The starting design is a 72-residue helical minibinder that lays its second helix across a virion structural protein, with support from its third. All structures and binding effects described here are computed, not measured.

Target sequence: MSSAPFDHNLIIERLKDQVAVLESVGGAADFAAIKAVRDFRTPTAYVILAEETPMPRSSGAPGAATRQMVQVRFGVVVATRNYRDNKGKNAMDDLRPVLGQVRDALIGWVPPGLVGARDCQLIQGQAVDYDTSVLIWADLYHTQHAIGRTS

Starting design: GAWRRAKRKLKRRERKYLRRARKKGVAHMVRIFFRVFELMLNSMPDLSEESLNKFLESVDEFMEEHFGNVDK

Here is the predicted structure of the unmutated complex.
């Protein structure tokens, strides 16, 4: 086990494995590289902005006091394209199934290979853009793991 | 209070990167990025000066990687 920062590739790999409707799954660098809304691949998810916040240690049994719990927050930005040649299809009709599958893959899932990991929980979700051709939605998730010396 | 100050600091950064954006598509992406940053800010567990500064530094690092060379 490692005290390294949370590896958001765990989330990327989970989404690639569980959400077949996604054409691709990327990370923060992939999201940052997008220069224009028309350049979004769709349907695509991006895992971004992982942040770690150490929790105050609580007194406890020896050995347990050598590990530190870390709260992890990460975002999942989902992009979908909402229309074809004036067919009138609602963008939310395209987004809801994709977003639902992403949420189904993450909520309640415990990232593997981490000490003290908890299941991922949705903190907040919000549409961040309503462009007529691309709908962008951001979900924010929480998980945690322990770092510090093991055995 | 502290939340208003934090949001103002984020908005100042958004305006900075919007001024760097020359094309409508790039400006649109700047706004999208900052909507995501606002979501993250609103859900911070702690709004201490240290936590806010670290967050804003992360925003700047992200944006400079993407938009640092927009003007050449």
């Amino acid at each position: 086990m490692s005290s390294a920062p949370f590896d958001h590739n765990l989330i990327i790999e989970r989404l690639k494995d569980q959400v077949a409707v996604l054409e691709s799954v990327g990370g923060a660098a992939d999201f940052a590289a997008i220069k224009a809304v028309r350049d979004f691949r769709t349907p695509t998810a991006y895992v971004i902005l992982a942040e770690e916040t150490p929790m105050p240690r609580s007194s406890g049994a020896p050995g347990a006091a050598t590990r530190q719990m870390v709260q992890v927050r990460f975002g999942v930005v989902v992009a979908t394209r909402n229309y074809r040649d004036n067919k009138g299809k609602n963008a939310m009709d395209d987004l809801r199934p994709v977003l639902g599958q992403v949420r189904d893959a993450l909520i309640g899932w415990v990232p593997p290979g981490l000490v003290g990991a908890r299941d991922c929980q949705l903190i907040q979700g919000q549409a961040v853009d309503y462009d007529t051709s691309v709908l962008i939605w951001a979900d924010l998730y929480h998980t945690q793991h322990a770092i510090g010396r093991t055995s | 209070g502290a939340w208003r100050r934090a949001k103002r600091k984020l908005k100042r950064r958004e305006r900075k990167y919007l001024r760097r954006a020359r094309k409508k598509g790039v400006a649109h992406m700047v706004r999208i990025f900052f909507r995501v940053f606002e979501l993250m800010l609103n859900s911070m567990p702690d709004l201490s000066e240290e936590s806010l500064n670290k967050f804003l530094e992360s925003v700047d690092e992200f944006m400079e990687e993407h938009f640092g060379n927009v003007d050449k």

On binder helix 2, His28 hydrogen-bonds to target Asp129, Met29 nestles against target residues 34–37 and Phe40, and Phe33 meets target Phe31 and Ala32. Binder Ile32, Arg35, Val36, Leu39 and Met40 lie across the target's strands. From binder helix 3, Phe62 and His66 rest on Ala32 in a target helix.

## Met44→Asp/Pro45→Thr

Binder loop residues Met44 and Pro45 only graze target Arg73, and Pro45 also brushes target Thr53. The pair of edits is predicted to be strongly affinity-reducing. No reliable pose emerges, and the cause may be the added charge or a reshaped loop.

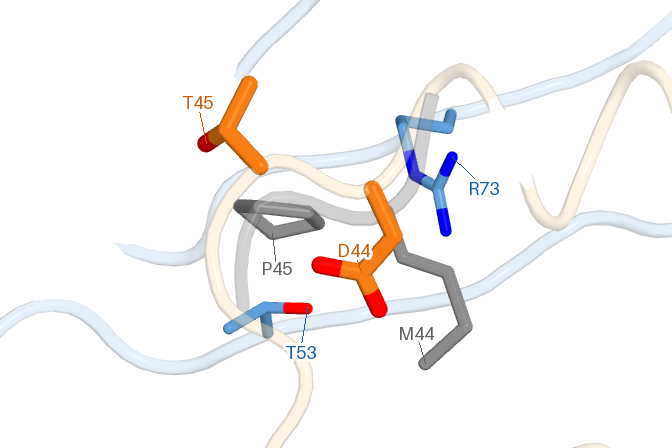
Met44→Asp/Pro45→Thr laid onto the earlier pose near target Thr53 and Arg73, with old side chains gray, new ones orange and target residues blue. These views use one predicted model apiece and draw its polar contacts as dashes; the text follows the consensus of the predictions, so the two can differ.

## His28→Asn/Phe33→Tyr

His28 touches target Val37, Asp129 and Asp131, and Phe33 touches target Phe31 and Ala32. Modelled binding moves neither up nor down from the baseline, the best design so far. Asn28 loses the aspartate contacts, while Tyr33 keeps its packing and hydrogen-bonds to the backbone of target Phe31, Ala32 and Ile34. Loss and gain may cancel, and neither edit is kept.

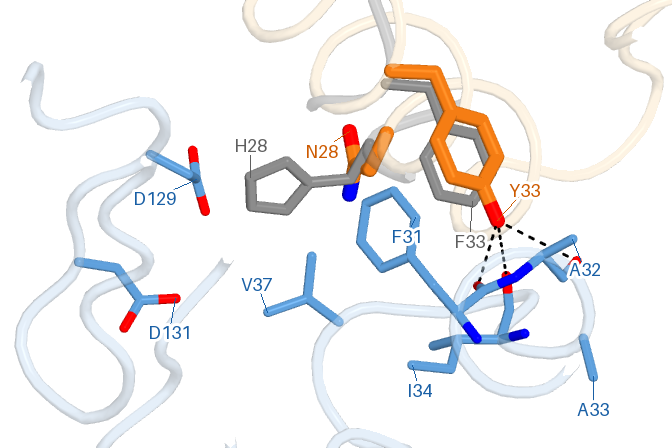
His28→Asn/Phe33→Tyr with target Phe31, Ala32, Ile34, Val37 and Asp129.

## Arg35→Trp

Arg35 lies against target Val128 and hydrogen-bonds to its backbone. With tryptophan in place, predicted engagement is far worse than the baseline's. The variant cannot be placed with confidence. A rigid, bulky ring probably fits poorly where a flexible chain reaches the strand.

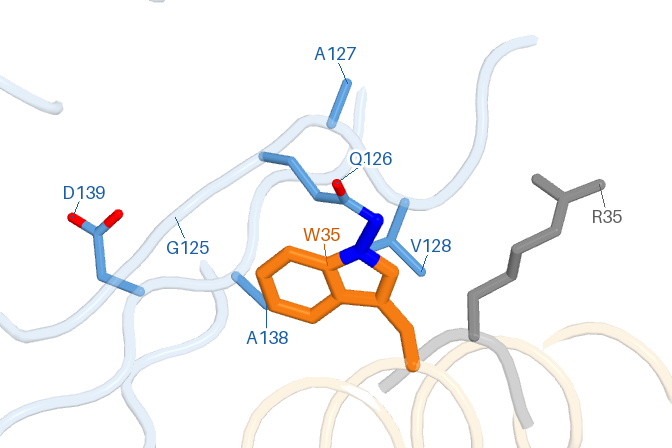
Arg35→Trp with target Gln126, Ala127 and Val128.

## Lys54→Arg

Lys54, on helix 3, has no lasting contact with the target. Given arginine here, the binder is expected to bind about the same. Binder Ile32 picks up target Val128, but Arg54 keeps the same charge and stays off the interface, which likely explains the result. The baseline stands.

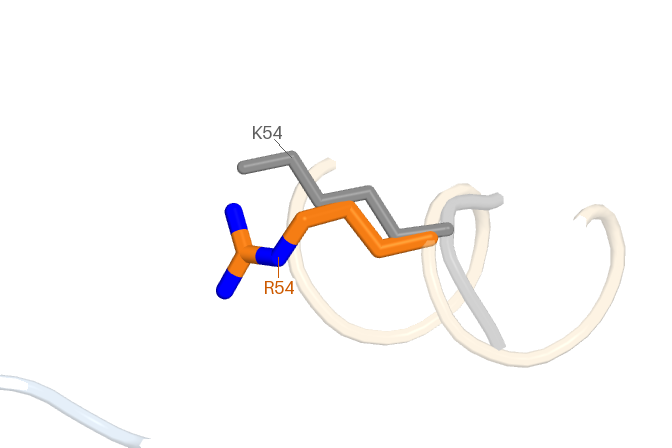
Lys54→Arg, with no target residue close enough to draw.

## Met29→Leu/Ser43→Phe

Met29 contacts target residues 34–37 and Phe40, while Ser43 skims target Arg73, Ile123, Gln124 and Leu140. Once both edits are made, the binder is predicted to grip more loosely than the baseline. Without a dependable pose, contacts cannot show whether the branched leucine or the large phenylalanine is responsible.

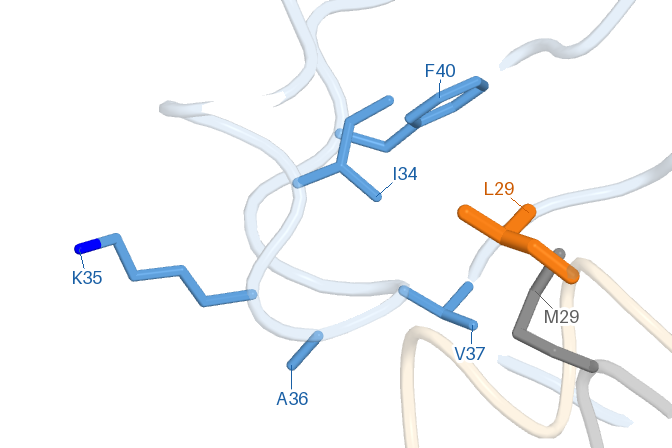
Met29→Leu with target Ile34, Lys35, Ala36, Val37 and Phe40.

## His66→Phe

His66, on helix 3, rests on target Ala32. With phenylalanine, predicted binding improves, and this variant becomes the baseline. Phe66 reaches target Phe31 as well as Ala32, so a nonpolar ring seems to suit this hydrophobic patch. Binder Val36 and Phe62 also gain target Ile48, while binder Leu39 trades target Ala138 for Gln126.

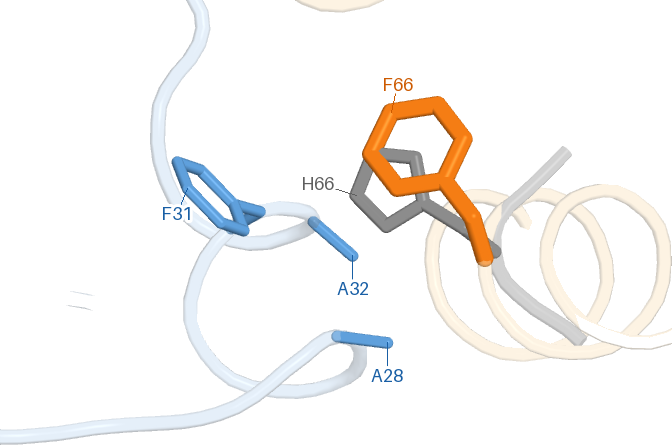
His66→Phe with target Ala28, Phe31 and Ala32, the old binder laid onto the new pose.

## Arg35→Lys/Leu47→Val/Phe62→Val/Phe66→Leu

Arg35 touches target Val128, and loop residue Leu47 touches target Thr53. Phe62 covers target Ala28, Ile48 and Leu49, and Phe66 covers target Phe31 and Ala32. The set is computed to be affinity-reducing. Lys35 keeps its packing, but Val47 disengages, Val62 nearly does, and Leu66 retains only target Ala32. The smaller side chains probably bury less surface, despite new contacts elsewhere.

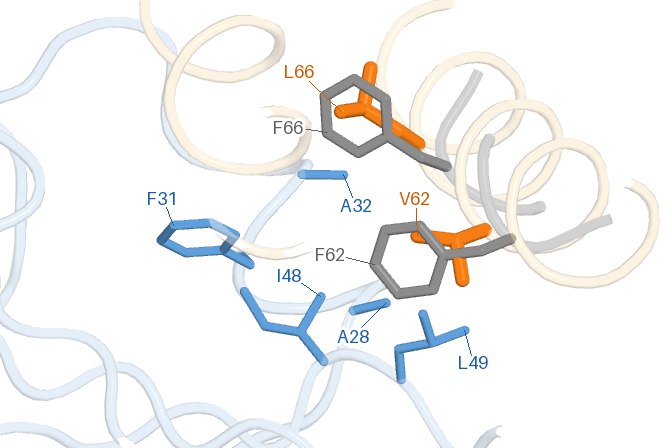
Phe62→Val/Phe66→Leu with target Ala28, Phe31, Ala32, Ile48 and Leu49.

## His28→Arg/Glu65→Leu

His28 touches target Val37 and hydrogen-bonds to target Asp129, while Glu65 on helix 3 meets target Ala28. Modelled binding moves sharply upward, and both edits join the baseline. In a shifted pose, Arg28 forms salt bridges with target Asp129 and Asp131, and Leu65 covers target Ala29 and Ala32. A cation beside acids and a nonpolar group beside alanines both plausibly help, though their shares cannot be separated.

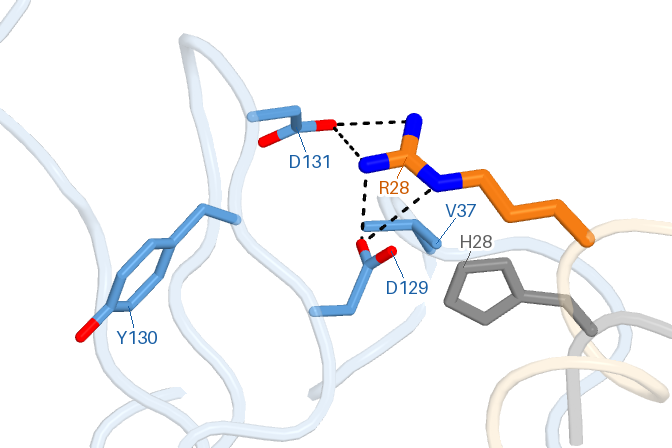
His28→Arg with target Val37, Asp129, Tyr130 and Asp131.

## Ser51→Thr/Asn53→Asp

Neither of these helix 3 residues contacts the target steadily. With the edits in place, the target is predicted to be engaged far worse than by the baseline. Thr51 just brushes target Glu51, and Asp53 stays clear. Helix 2 loses contacts with target Phe31, Lys35 and Val128 and gains others with target Ile48 and Leu49. Local contacts do not explain the drop, which suggests an indirect effect.

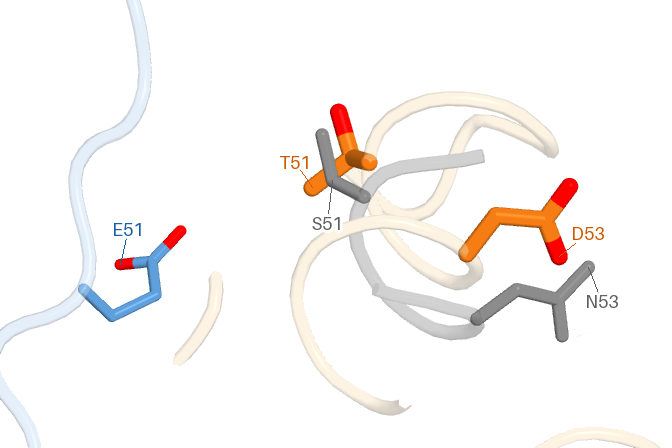
Ser51→Thr/Asn53→Asp with target Glu51.

## Lys7→Leu/Leu10→Phe/Ala21→Gly/Lys54→Arg

The first three positions lie on helix 1 and the fourth on helix 3, all without steady target contact. Given these edits, the binder is expected to bind better, and all four are carried forward. The new residues also stay off the target, though binder Met44 gains target Ala50. Altered packing within the binder may be the cause. Lys54→Arg alone is neutral on an earlier baseline, which points tentatively to the helix 1 edits.

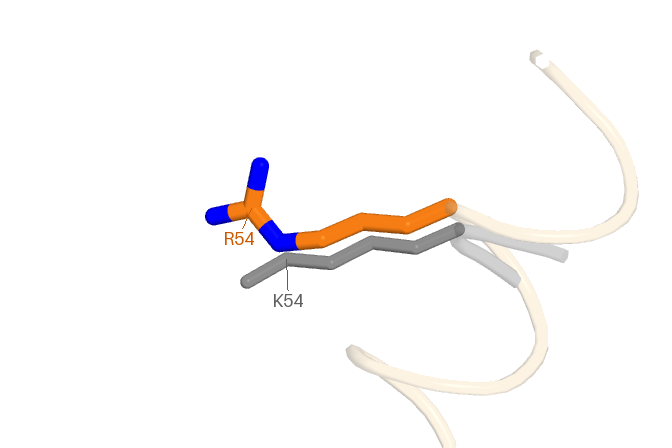
Lys54→Arg, with no target residue near enough to show.

## Leu41→Phe

Leu41 sits on helix 2 but makes no sustained target contact. Once it is replaced, the predicted grip is about as tight as the baseline's. Phe41 finds no target partner either, so the ring presumably adds nothing to the interface. The edit is not kept.

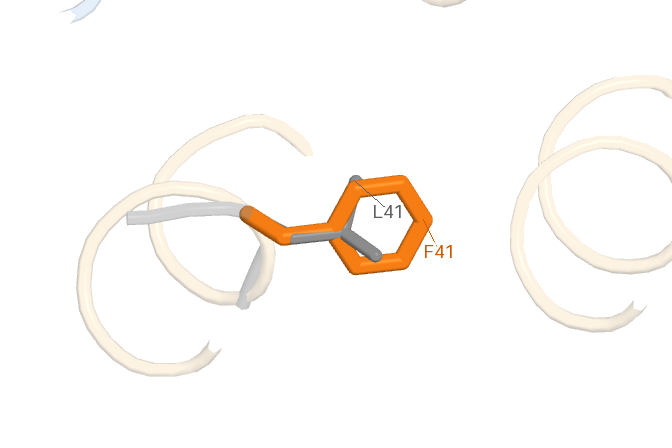
Leu41→Phe, with no target residue within drawing range.

## Arg28→Lys

Arg28 lies on target Val37 and pairs with target Asp129 and Asp131. With lysine, computed binding holds steady. Lys28 keeps target Val37 and the bridge to Asp129, suggesting that one salt bridge is enough here. The baseline retains arginine.

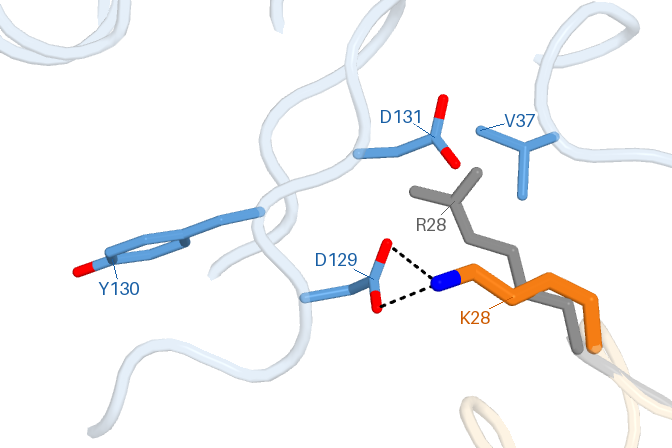
Arg28→Lys with target Val37, Asp129, Tyr130 and Asp131.

## Leu47→Phe

Leu47, in the loop after helix 2, touches target Glu51 and Thr53. The edit is predicted to be affinity-neutral and is not kept. Phe47 exchanges target Glu51 for Arg73, and binder Met44 loses target Ala50, apparently a roughly even trade.

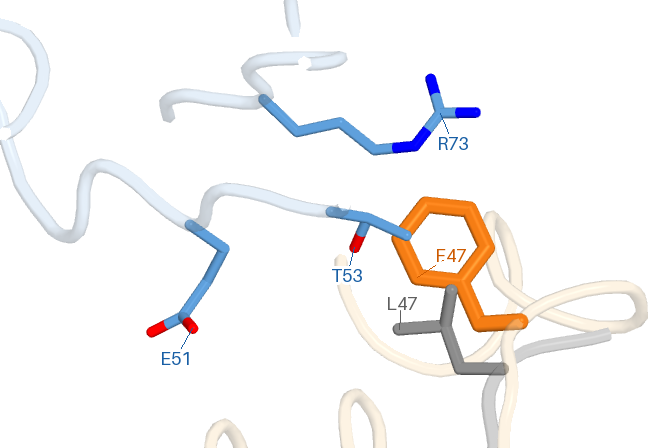
Leu47→Phe with target Glu51, Thr53 and Arg73.

## Met29→Leu/Met40→Val/Ser43→Lys/Met44→His

Met29 sits against target residues 34–37 and Phe40, Met40 against target Ile48 and Ala50, and Met44 against target Ala50 and Glu51. Ser43 makes a backbone hydrogen bond to target Arg73. Modelled binding moves steeply downward from the baseline. Leu29 keeps the same partners, Lys43 lies along target Ile123, Gln124 and Leu140, and His44 hydrogen-bonds to target Glu51, but Val40 scarcely reaches the target. Lost hydrophobic packing near the end of helix 2 is a plausible cause, though no edit is isolated.

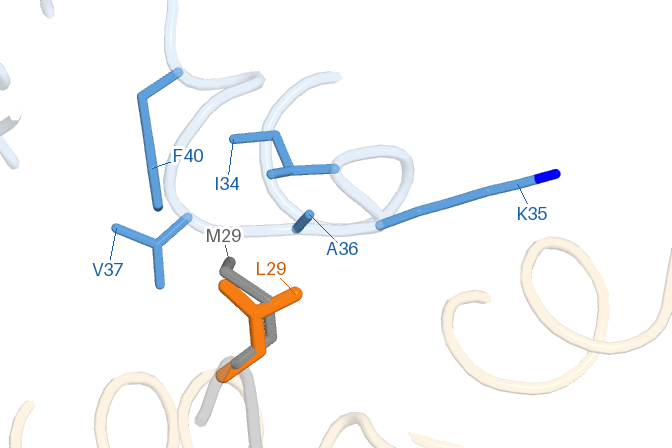
Met29→Leu beside target Ile34, Lys35, Ala36, Val37 and Phe40.

## Val26→Glu

Val26, early in helix 2, only grazes target Lys35. With glutamate in place, predicted engagement is about as good as that of the baseline, which stays. Glu26 forms a salt bridge with target Lys35, and binder Phe66 also gains contact with that lysine. The bridge may only repay the cost of taking water away from two charges.

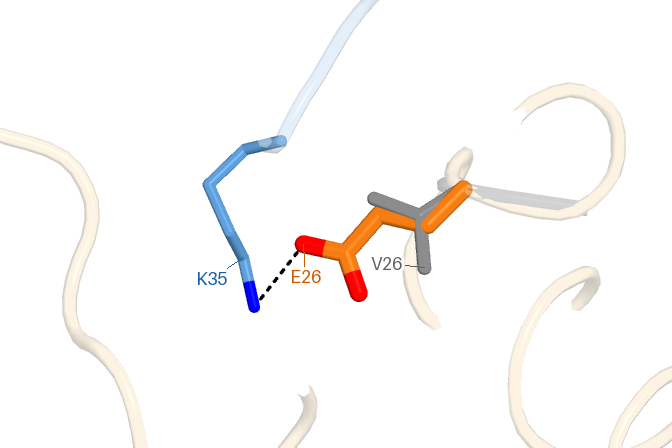
Val26→Glu with target Lys35.

## Met29→Asp/Val36→Ile/Phe55→Val/Phe62→Ala

Met29 occupies the patch around target Val37, and Val36 touches target Phe31, Val77 and Val128. Phe55 skims target Ala50, and Phe62 covers target Ala28, Phe31 and Ala32. Given all four edits, the binder is expected to bind far worse. No trustworthy pose remains. A charge in a largely nonpolar site and the loss of the Phe62 ring are both likely contributors.

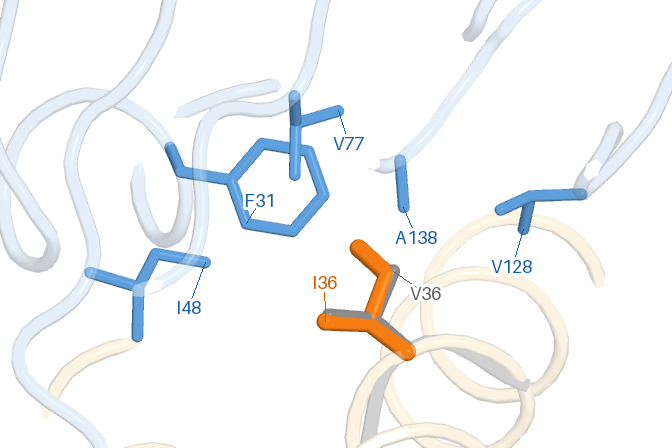
Val36→Ile with target Phe31, Ile48, Val77, Val128 and Ala138.

## Arg28→His/Ile32→Lys/Phe62→Glu/Leu65→Trp

Arg28 pairs with target Asp129 and Asp131, and Ile32 lies on target Val128 and Asp129. Phe62 and Leu65 cover the target helix around Ala32. Once the edits are made, the predicted grip is far looser than the baseline's. The pose is uncertain, but removing the salt-bridging cation while charging two hydrophobic positions could undermine both binding helices.

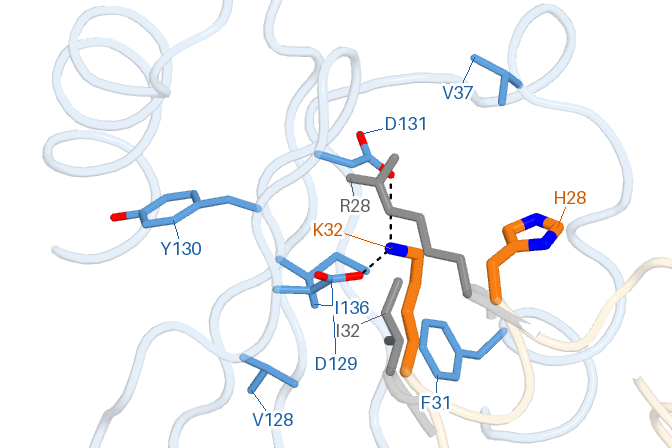
Arg28→His/Ile32→Lys with target Phe31, Val37, Val128, Asp129 and Asp131.

## Leu39→Gly/Phe62→Gly

Leu39 touches target Gln124, Ala138 and Leu140, and Phe62 touches target Ala28, Phe31 and Ala32. With two glycines, predicted binding weakens. Gly39 makes a backbone hydrogen bond to target Gln124, and Gly62 hardly reaches target Ala32. Lost packing probably outweighs the contacts gained, and glycine may also loosen the helices.

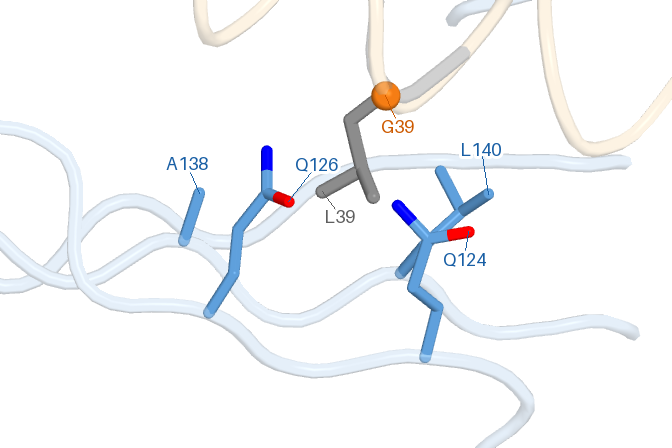
Leu39→Gly with target Gln124, Gln126, Ala138 and Leu140.

## The resulting design

The best design carries Lys7→Leu/Leu10→Phe/Ala21→Gly/His28→Arg/Lys54→Arg/Glu65→Leu/His66→Phe. It is predicted to bind far better than the start, with a confidently modelled interface.

Final sequence: GAWRRALRKFKRRERKYLRRGRKKGVARMVRIFFRVFELMLNSMPDLSEESLNRFLESVDEFMELFFGNVDK

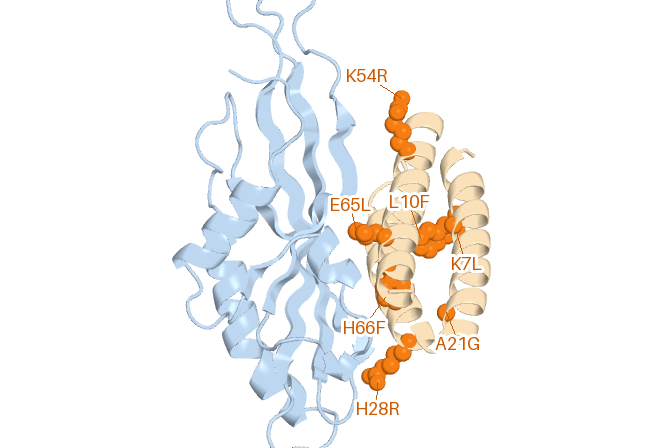
The final complex, with the target pale blue, the binder pale orange and side chains that differ from the start as orange spheres.

## What the target wants

The predictions favor a broad hydrophobic face with a positive charge at one end. At binder position 28, arginine and lysine pair about equally well with target Asp129. Binder Met29 covers the patch around target Val37, while binder Ile32, Val36, Leu39 and Met40 supply nonpolar packing on the strands, beside the long, flexible Arg35. Position 33 appears to accept phenylalanine or tyrosine, and position 47 leucine or phenylalanine. On helix 3, large nonpolar side chains at 62, 65 and 66 suit the target helix around Phe31 and Ala32, with the clearest evidence for binder Phe66.

The predictions disfavor tryptophan at 35 and, judging from combined edits, shrinking or charging the hydrophobic face. An extra salt bridge from position 26 brings no computed gain. Positions with little or no target contact still need care, since the paired edits at 44 and 45 and at 51 and 53 both sharply reduce predicted binding.